Substitutions in a nanobody against a putative bacterial monooxygenase

Target, a putative monooxygenase from bacteria: MTTNVRRVIGIDDVPAVTKRGGDIRLLLTPSTVGAATGFLGVAILKAGERITEHYHPYSDEFLYVVCGAVALDLDDEPITLCAGQGVLVPRNVRHRVRNAGEVEARVVFHLCPLAPRADLGHVDTEKIP

Starting nanobody, numbered sequentially rather than by an antibody scheme: EVQLVESGGGVVQPGGSLRLSCAASGFTISEYLMSWVRQAPGKGPEWVSSILARRGKTLYADSVKGRFTISRDNSKNTLYLQMNSLRPEDTALYYCARDLQGEYGGYPPNWFDHSSQGTLVTVSS

Here is the predicted structure of the unmutated complex.
Amino acid sequence: MTTNVRRVIGIDDVPAVTKRGGDIRLLLTPSTVGAATGFLGVAILKAGERITEHYHPYSDEFLYVVCGAVALDLDDEPITLCAGQGVLVPRNVRHRVRNAGEVEARVVFHLCPLAPRADLGHVDTEKIP
Amino acid sequence: EVQLVESGGGVVQPGGSLRLSCAASGFTISEYLMSWVRQAPGKGPEWVSSILARRGKTLYADSVKGRFTISRDNSKNTLYLQMNSLRPEDTALYYCARDLQGEYGGYPPNWFDHSSQGTLVTVSS
């Protein structure tokens, strides 16, 4: 039963990534669980925080809001996602995630397929704070 | 200048043991997630094991759990892989990698593009 020996990865097992805003935790990746086709993480946004605008040239991004709500700007078209909702951000679509509410928001995200190299996976289109 | 130099590979019979080393320079090894990755002839890279930054939580692929042990010696800035009960399917080029997740803003490294030489392990009778 190989699934019974797989390691569970929690938010506290991985470092916070805050360079582009918010608190991003990369949980299921090539380095943590040997993922070969994509990765999964959680973005934690306090009230008023945002993850700056960017796009992914190689990966589609699947988002799901666990709690709170976020405004998602897709190629400058804003939509609102509340808890229990998900959206697909296709590759090459610019997106920004903002918590314009008053409570913490948590968003699970999954990207696939993987870029050939990490430095090719993410293109910033907004100045990094 | 960042460098990773692997050593300790060789030819061993099934059931044997080897200890691989990865000497790091240009950065402090305990500040990063460090991984061992292997690539068998004609195949793509396969993640083997990782040790997390600072506290050193260890993670293993199912295929090696219980047989391989990752560790590091921070005073020597060196990563290790102790490989016991070796099997023919463990035959591969083994290399270490530093995870730069923070540098790429939330995009993990991909093992398909590495720059170190690696160390060859051959398990055969």
């Amino acid at each position: 039963m190989t699934t019974n020996v797989r390691r569970v990865i929690g938010i506290d097992d991985v470092p916070a990534v805050t360079k582009r805003g918010g608190d991003i935790r990369l949980l299921l990746t090539p380095s943590t669980v040997g993922a070969a086709t994509g990765f999964l993480g959680v973005a934690i946004l306090k009230a008023g925080e945002r993850i700056t605008e960017h796009y992914h040239p190689y990966s589609d991004e699947f988002l799901y809001v666990v709690c709170g709500a976020v405004a998602l700007d897709l190629d400058d078209e804003p939509i609102t996602l509340c808890a229990g909702q998900g959206v697909l951000v296709p590759r090459n679509v610019r997106h920004r995630v903002r918590n314009a509410g008053e409570v913490e928001a948590r968003v699970v995200f999954h990207l696939c397929p993987l870029a050939p190299r990490a430095d090719l996976g993410h293109v910033d289109t907004e100045k990094i704070p | 200048e960042v460098q990773l130099v692997e050593s300790g590979g060789g030819v061993v019979q099934p059931g044997g043991s080897l200890r691989l080393s990865c000497a790091a320079s240009g950065f402090t090894i305990s500040e990063y997630l460090m991984s061992w990755v292997r690539q068998a002839p004609g195949k793509g890279p396969e993640w083997v094991s990782s040790i997390l930054a600072r506290r050193g939580k260890t993670l293993y692929a199912d295929s090696v759990k219980g047989r391989f042990t990752i560790s590091r010696d921070n005073s020597k800035n060196t990563l290790y892989l102790q490989m016991n009960s070796l099997r023919p399917e463990d035959t591969a080029l083994y290399y270490c990698a530093r995870d730069l997740q923070g540098e790429y803003g939330g995009y993990p490294p991909n093992w398909f593009d590495h720059s170190s030489q690696g160390t060859l392990v051959t398990v055969s009778s």

All structures and effects on binding described here are computed predictions, plausible but never measured.

1. P108L replaces a binder proline that rests against target T29 and F39. This mutant is predicted to bind less tightly than the starting nanobody, which remains the working design. The leucine lies against target L114, R117 and A118 instead, and the salt bridge from binder D62 to target R6 disappears. Proline restricts the backbone, so its ring may hold the long CDR3 loop in a shape that leucine cannot maintain.

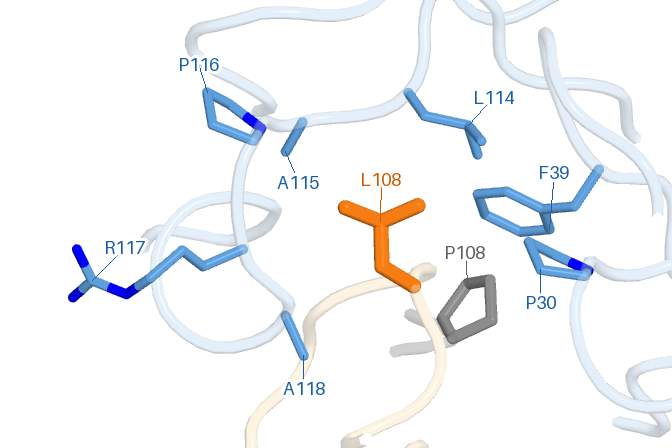
P108L, with the old side chain in gray, the new one in orange and target residues, including F39, L114, R117 and A118, in blue. Dashes in these pictures mark polar contacts in a single prediction; a bond that most other predictions lack is treated as absent in the text.

2. W111M replaces a binder tryptophan that lies against target P30 and hydrogen-bonds to its backbone. When it is introduced, the modelled complex is far weaker. The mutant cannot be placed reliably, so its contacts are unknown. Methionine has neither a broad ring nor a side-chain hydrogen-bond donor, and either loss could matter.

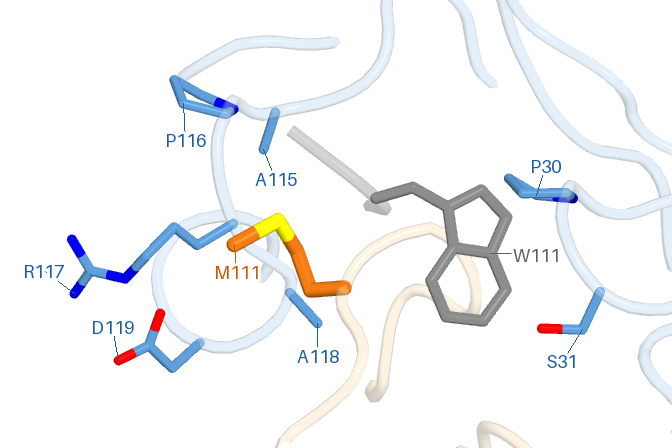
W111M laid onto the earlier design's pose, near target P30, S31 and P116.

3. L33N+Q101G changes a binder leucine touching target S31 and a glutamine touching target L26. The computed outcome is negative for binding. The nanobody takes a different pose, with N33 against target P15 and A16 and hydrogen-bonded to the A16 backbone, while G101 only grazes target A16 and V17. Losing the glutamine side chain may loosen the loop, but the two effects cannot be separated.

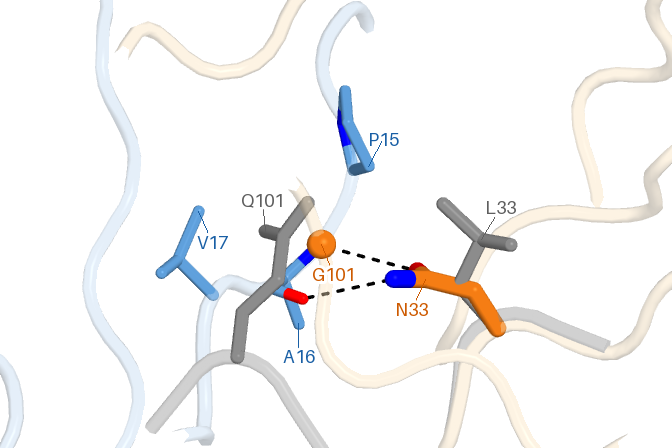
L33N+Q101G near target P15, A16 and V17, with the old binder laid onto the new pose.

4. Y104W+N110L alters a binder tyrosine that skims target R20, A118 and H122, and an asparagine that hydrogen-bonds to the backbone of target A115. This mutant is expected to bind less tightly than the working design. In a shifted pose, W104 meets target H122, L110 only brushes target P30 and S31, and binder D62 loses its salt bridge. Leucine's side chain cannot make the asparagine's hydrogen bond, a possible cost, though the larger ring may also contribute.

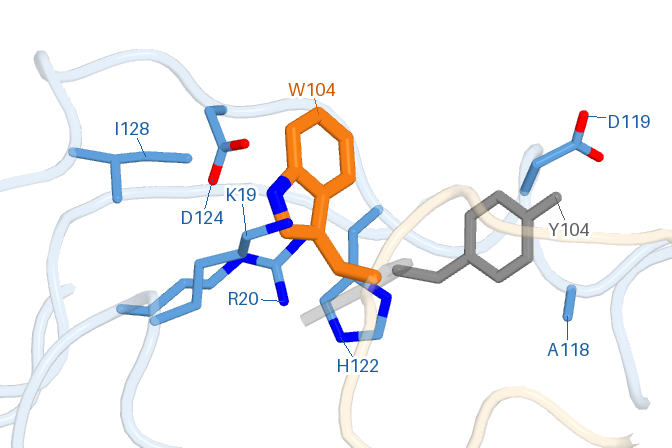
Y104W among target residues including R20, A118 and H122.

5. R54N+G102E replaces a binder arginine with no lasting target contact and a glycine at the fringe of target V17 and K19. With both introduced, the predicted complex is tighter, and this mutant becomes the working design. Direct contacts explain little: N54 has no steady partner, E102 only skims target K19 and R20, and binder D62 loses its salt bridge. A negative charge may suit those two basic neighbors, though neither substitution is tested alone. CDR3 also sits differently, with binder Y104 now among target V17, I24, L26, F39 and H122.

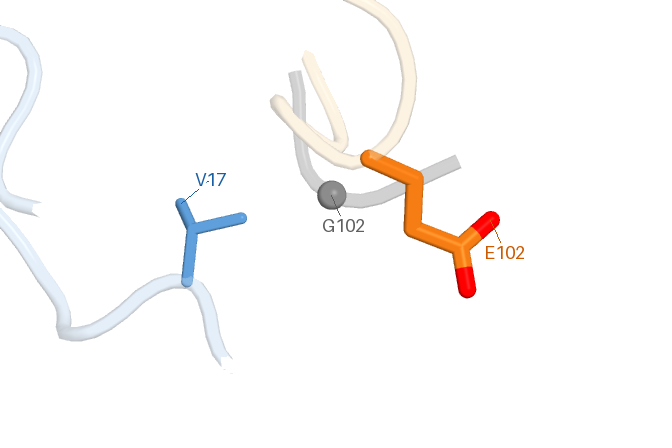
G102E beside target V17.

6. P108L is made in the new working design, where the binder proline only lightly touches target P30, S31 and A118. The computed effect on binding is strongly negative. L108 meets target L114, and both it and binder G106 form backbone hydrogen bonds with target A115. Binder G105 loses its own bond to that residue, Y107 leaves target P30, and E103 trades contact with target D119 for a salt bridge to R20. A predicted loss in both backgrounds suggests that proline matters more for loop shape than for what it touches.

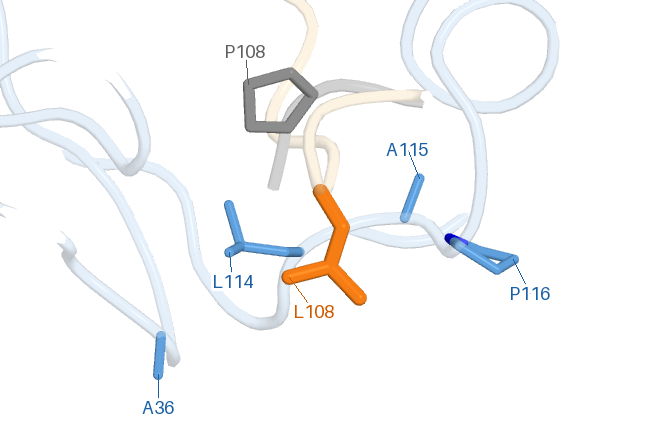
P108L near target A36, L114, A115 and P116, with the old binder laid onto the new pose.

7. Y107P removes a binder tyrosine that lies against target P30, L114 and P116, hydrogen-bonds to the A36 backbone and pairs its own backbone with that of A118. The mutant is predicted to bind far less tightly than the working design. The pose shifts, P107 meets target F39, and binder E103 and Y104 lose some packing. Proline lacks the aromatic ring, the hydroxyl and the backbone NH, so it probably removes several supports at once.

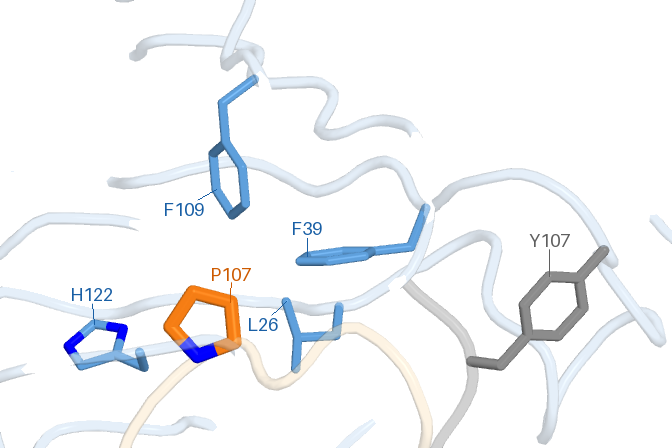
Y107P near target L26, F39, F109 and H122, with the old binder laid onto the new pose.

8. E103D+Y104F shortens a binder glutamate that forms a salt bridge with target K19 and touches A118 and D119, and takes the hydroxyl from the tyrosine among target V17, I24, L26, F39 and H122. When the pair is introduced, the modelled complex is weaker. D103 keeps the salt bridge but leaves target D119. F104 gains a backbone hydrogen bond to target H122 but leaves V17 and I24. Binder Y107 also loses both hydrogen bonds, suggesting that even conservative changes spread along this loop.

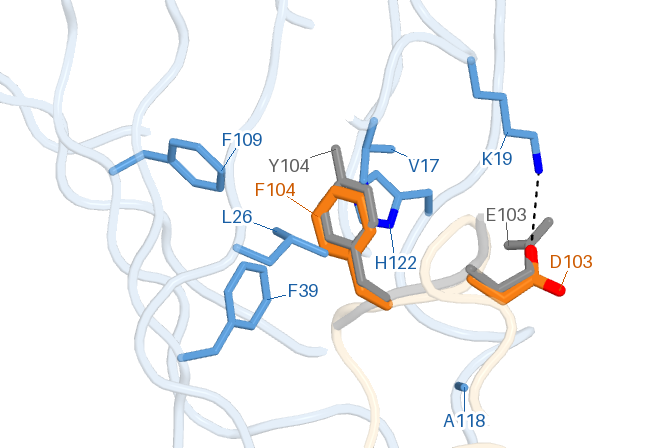
E103D+Y104F among target residues including K19, L26, F39 and H122.

9. L52K+F112L changes a binder leucine resting on target D13 and a phenylalanine that hardly reaches target P116. Against the working design, the computed outcome is negative. In a different pose, K52 hydrogen-bonds to target T18 and the A16 backbone, while L112 has no stable contact. The lysine does not pair with target D13, so this position may be better suited to nonpolar packing, although F112L could share the cost.

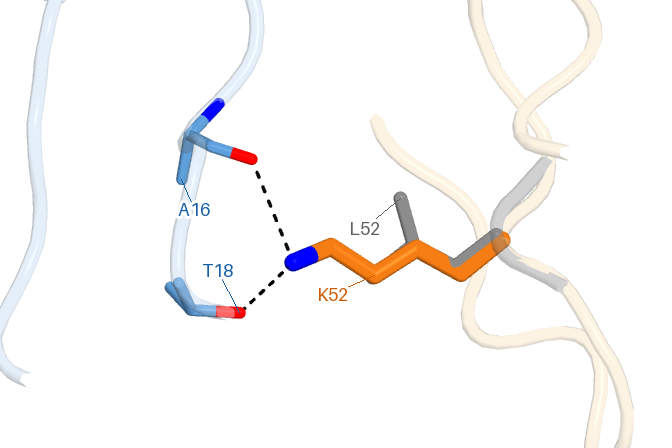
L52K near target A16 and T18, with the old binder laid onto the new pose.

10. E103D alone shortens the binder glutamate that pairs with target K19 and touches A118 and D119. This mutant is expected to bind less tightly than the working design. Aspartate keeps the packing but loses the salt bridge, binder Y104 leaves target I24, and Y107 again loses both hydrogen bonds. Since the salt bridge survives in mutant 8, the likelier shared cause is that the shorter side chain disturbs the seating of the loop.

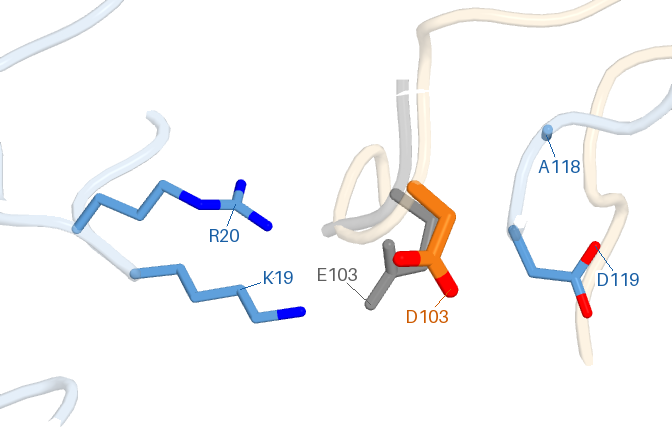
E103D beside target K19, R20, A118 and D119.

11. L33Q+K57L replaces the binder leucine on target S31 and a lysine that forms a salt bridge with target D13 and a hydrogen bond to the V8 backbone. With these substitutions, the predicted complex is far weaker. Q33 adds a hydrogen bond to the target S31 backbone, while binder W47 loses its own, along with its contacts with target T32 and V33. L57 still touches target D13 but can make neither polar interaction. The lost charge is a plausible cause, as is competition between binder Q33 and W47.

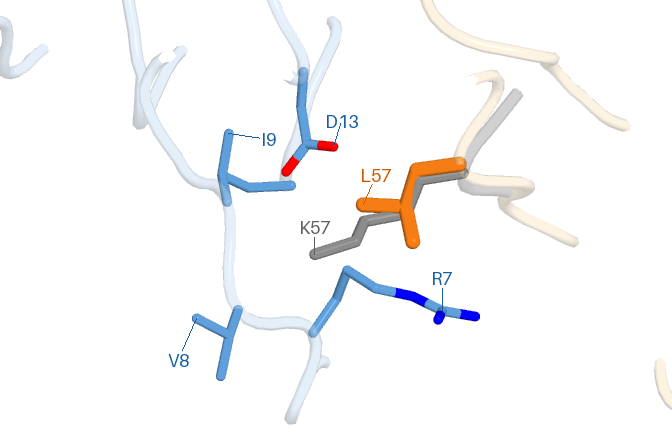
K57L beside target R7, V8, I9 and D13.

12. L33N alone replaces the binder leucine that touches target S31. The computed outcome is positive for binding, and this mutant becomes the working design. N33 itself only grazes target V14, P15 and T32. Around it, binder S35 gains a hydrogen bond to the target S31 backbone, L52 reaches target T32, and A53 reaches target P15. In exchange, binder W47 and D99 lose their hydrogen bonds to target S31, and L59 leaves target T32. The smaller, polar residue probably lets its neighbors settle against the target. Mutant 3 also carries L33N, so its different outcome may reflect Q101G or the earlier background.

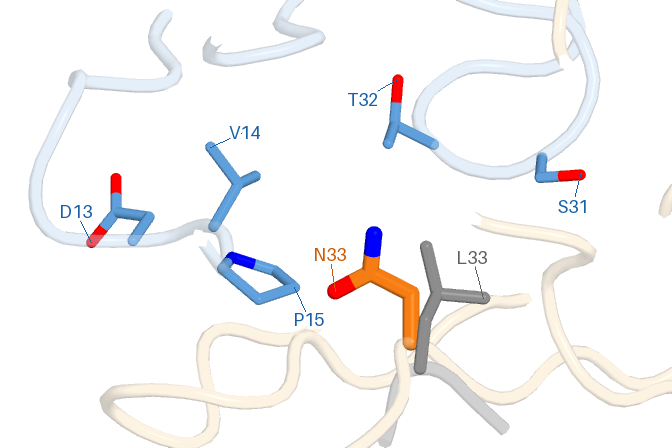
L33N among target D13, V14, P15, S31 and T32.

13. S50R+L59Y enlarges a binder serine that hydrogen-bonds to the backbone of target S31 and touches T32, and a leucine lying on target I9. This mutant is predicted to bind far less tightly than the working design. No dependable pose emerges, so contacts cannot explain the result. One or both bulky side chains may crowd a closely fitted surface.

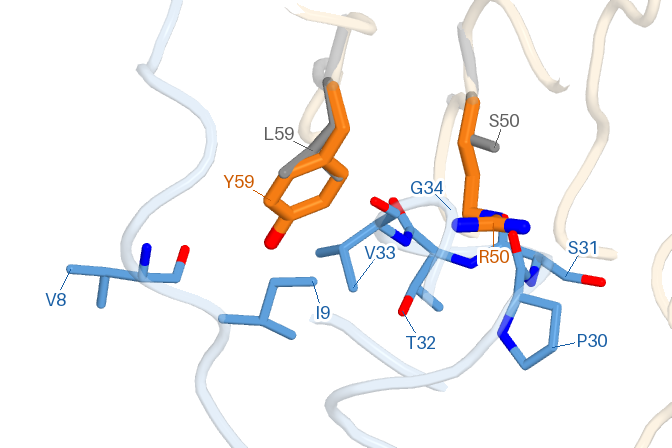
S50R+L59Y laid onto the earlier design's pose, near target I9, S31 and T32.

14. A53K replaces a binder alanine set against target P15. When lysine is introduced, the modelled complex is far weaker. The pose shifts and K53 scarcely reaches that proline. Although some contacts form elsewhere, binder S35 loses its hydrogen bond to target S31, and L52 leaves target I9 and T32. A methyl group apparently fits against the proline ring much better than a long, charged chain.

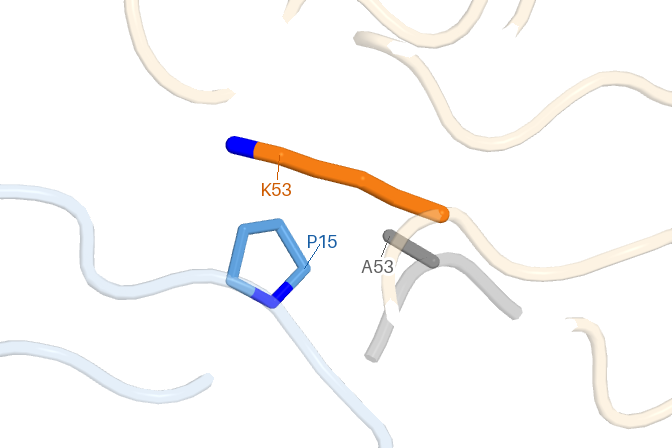
A53K beside target P15.

15. N54D+L59I changes a binder asparagine that now hydrogen-bonds along the backbone of target D12, D13 and V14, and the leucine on target I9. The computed effect is strongly negative for binding. I59 keeps target I9 and adds R7, but D54 has no lasting contact, and binder R55 loses its salt bridge to target D12. Aspartate lacks the amide's hydrogen-bond donor and brings negative charge toward two acidic residues. That makes N54D the likelier cause, though it is not tested alone.

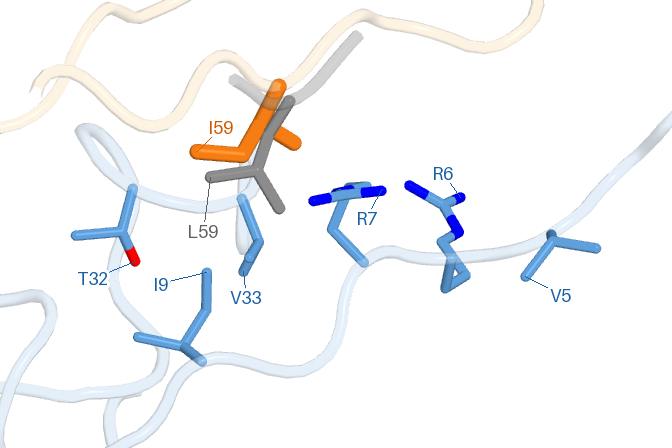
L59I among target residues including R7, I9 and T32.

The best design overall is mutant 12, which carries L33N+R54N+G102E and is predicted to bind far more tightly than the starting nanobody, with a confidently modelled interface.

Final sequence: EVQLVESGGGVVQPGGSLRLSCAASGFTISEYNMSWVRQAPGKGPEWVSSILANRGKTLYADSVKGRFTISRDNSKNTLYLQMNSLRPEDTALYYCARDLQEEYGGYPPNWFDHSSQGTLVTVSS

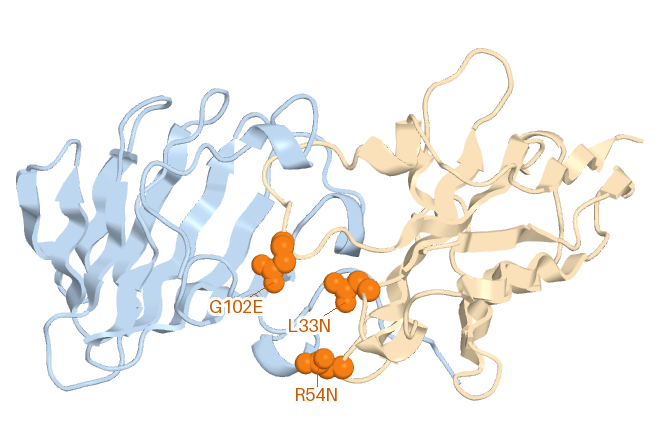
The whole final complex, with the target in pale blue, the binder in pale orange and the side chains of L33N+R54N+G102E as orange spheres.

Against this target, the predictions favor a binder that fits two surfaces. Along target V8 to P15 and S31 to G34, they favor compact side chains: asparagine at binder position 33, serines at 35 and 50 to bond with the target backbone, and alanine at 53. Binder W47, L52 and L59 supply the surrounding packing. The acidic target pair D12 and D13 is matched by a neutral amide at binder position 54 and positive charges at 55 and 57.

On the second surface, the predictions favor a CDR3 that keeps its shape. Glutamates at binder positions 102 and 103 face target K19, Y104 covers the largely nonpolar patch around target L26 and F39, and Y107 combines packing with hydrogen bonds to the target backbone. Binder P108 appears to brace the loop, W111 rests on target P30, and D113 pairs with target R117. The changes to avoid, by these predictions, are shortening binder E103, stripping the rings from Y107, P108 or W111, and placing a long, charged residue at 53. Less certainly, because the evidence comes from paired substitutions, they also disfavor added bulk at 50 and 59, lysine at 52, an acid at 54 and loss of the charge at 57.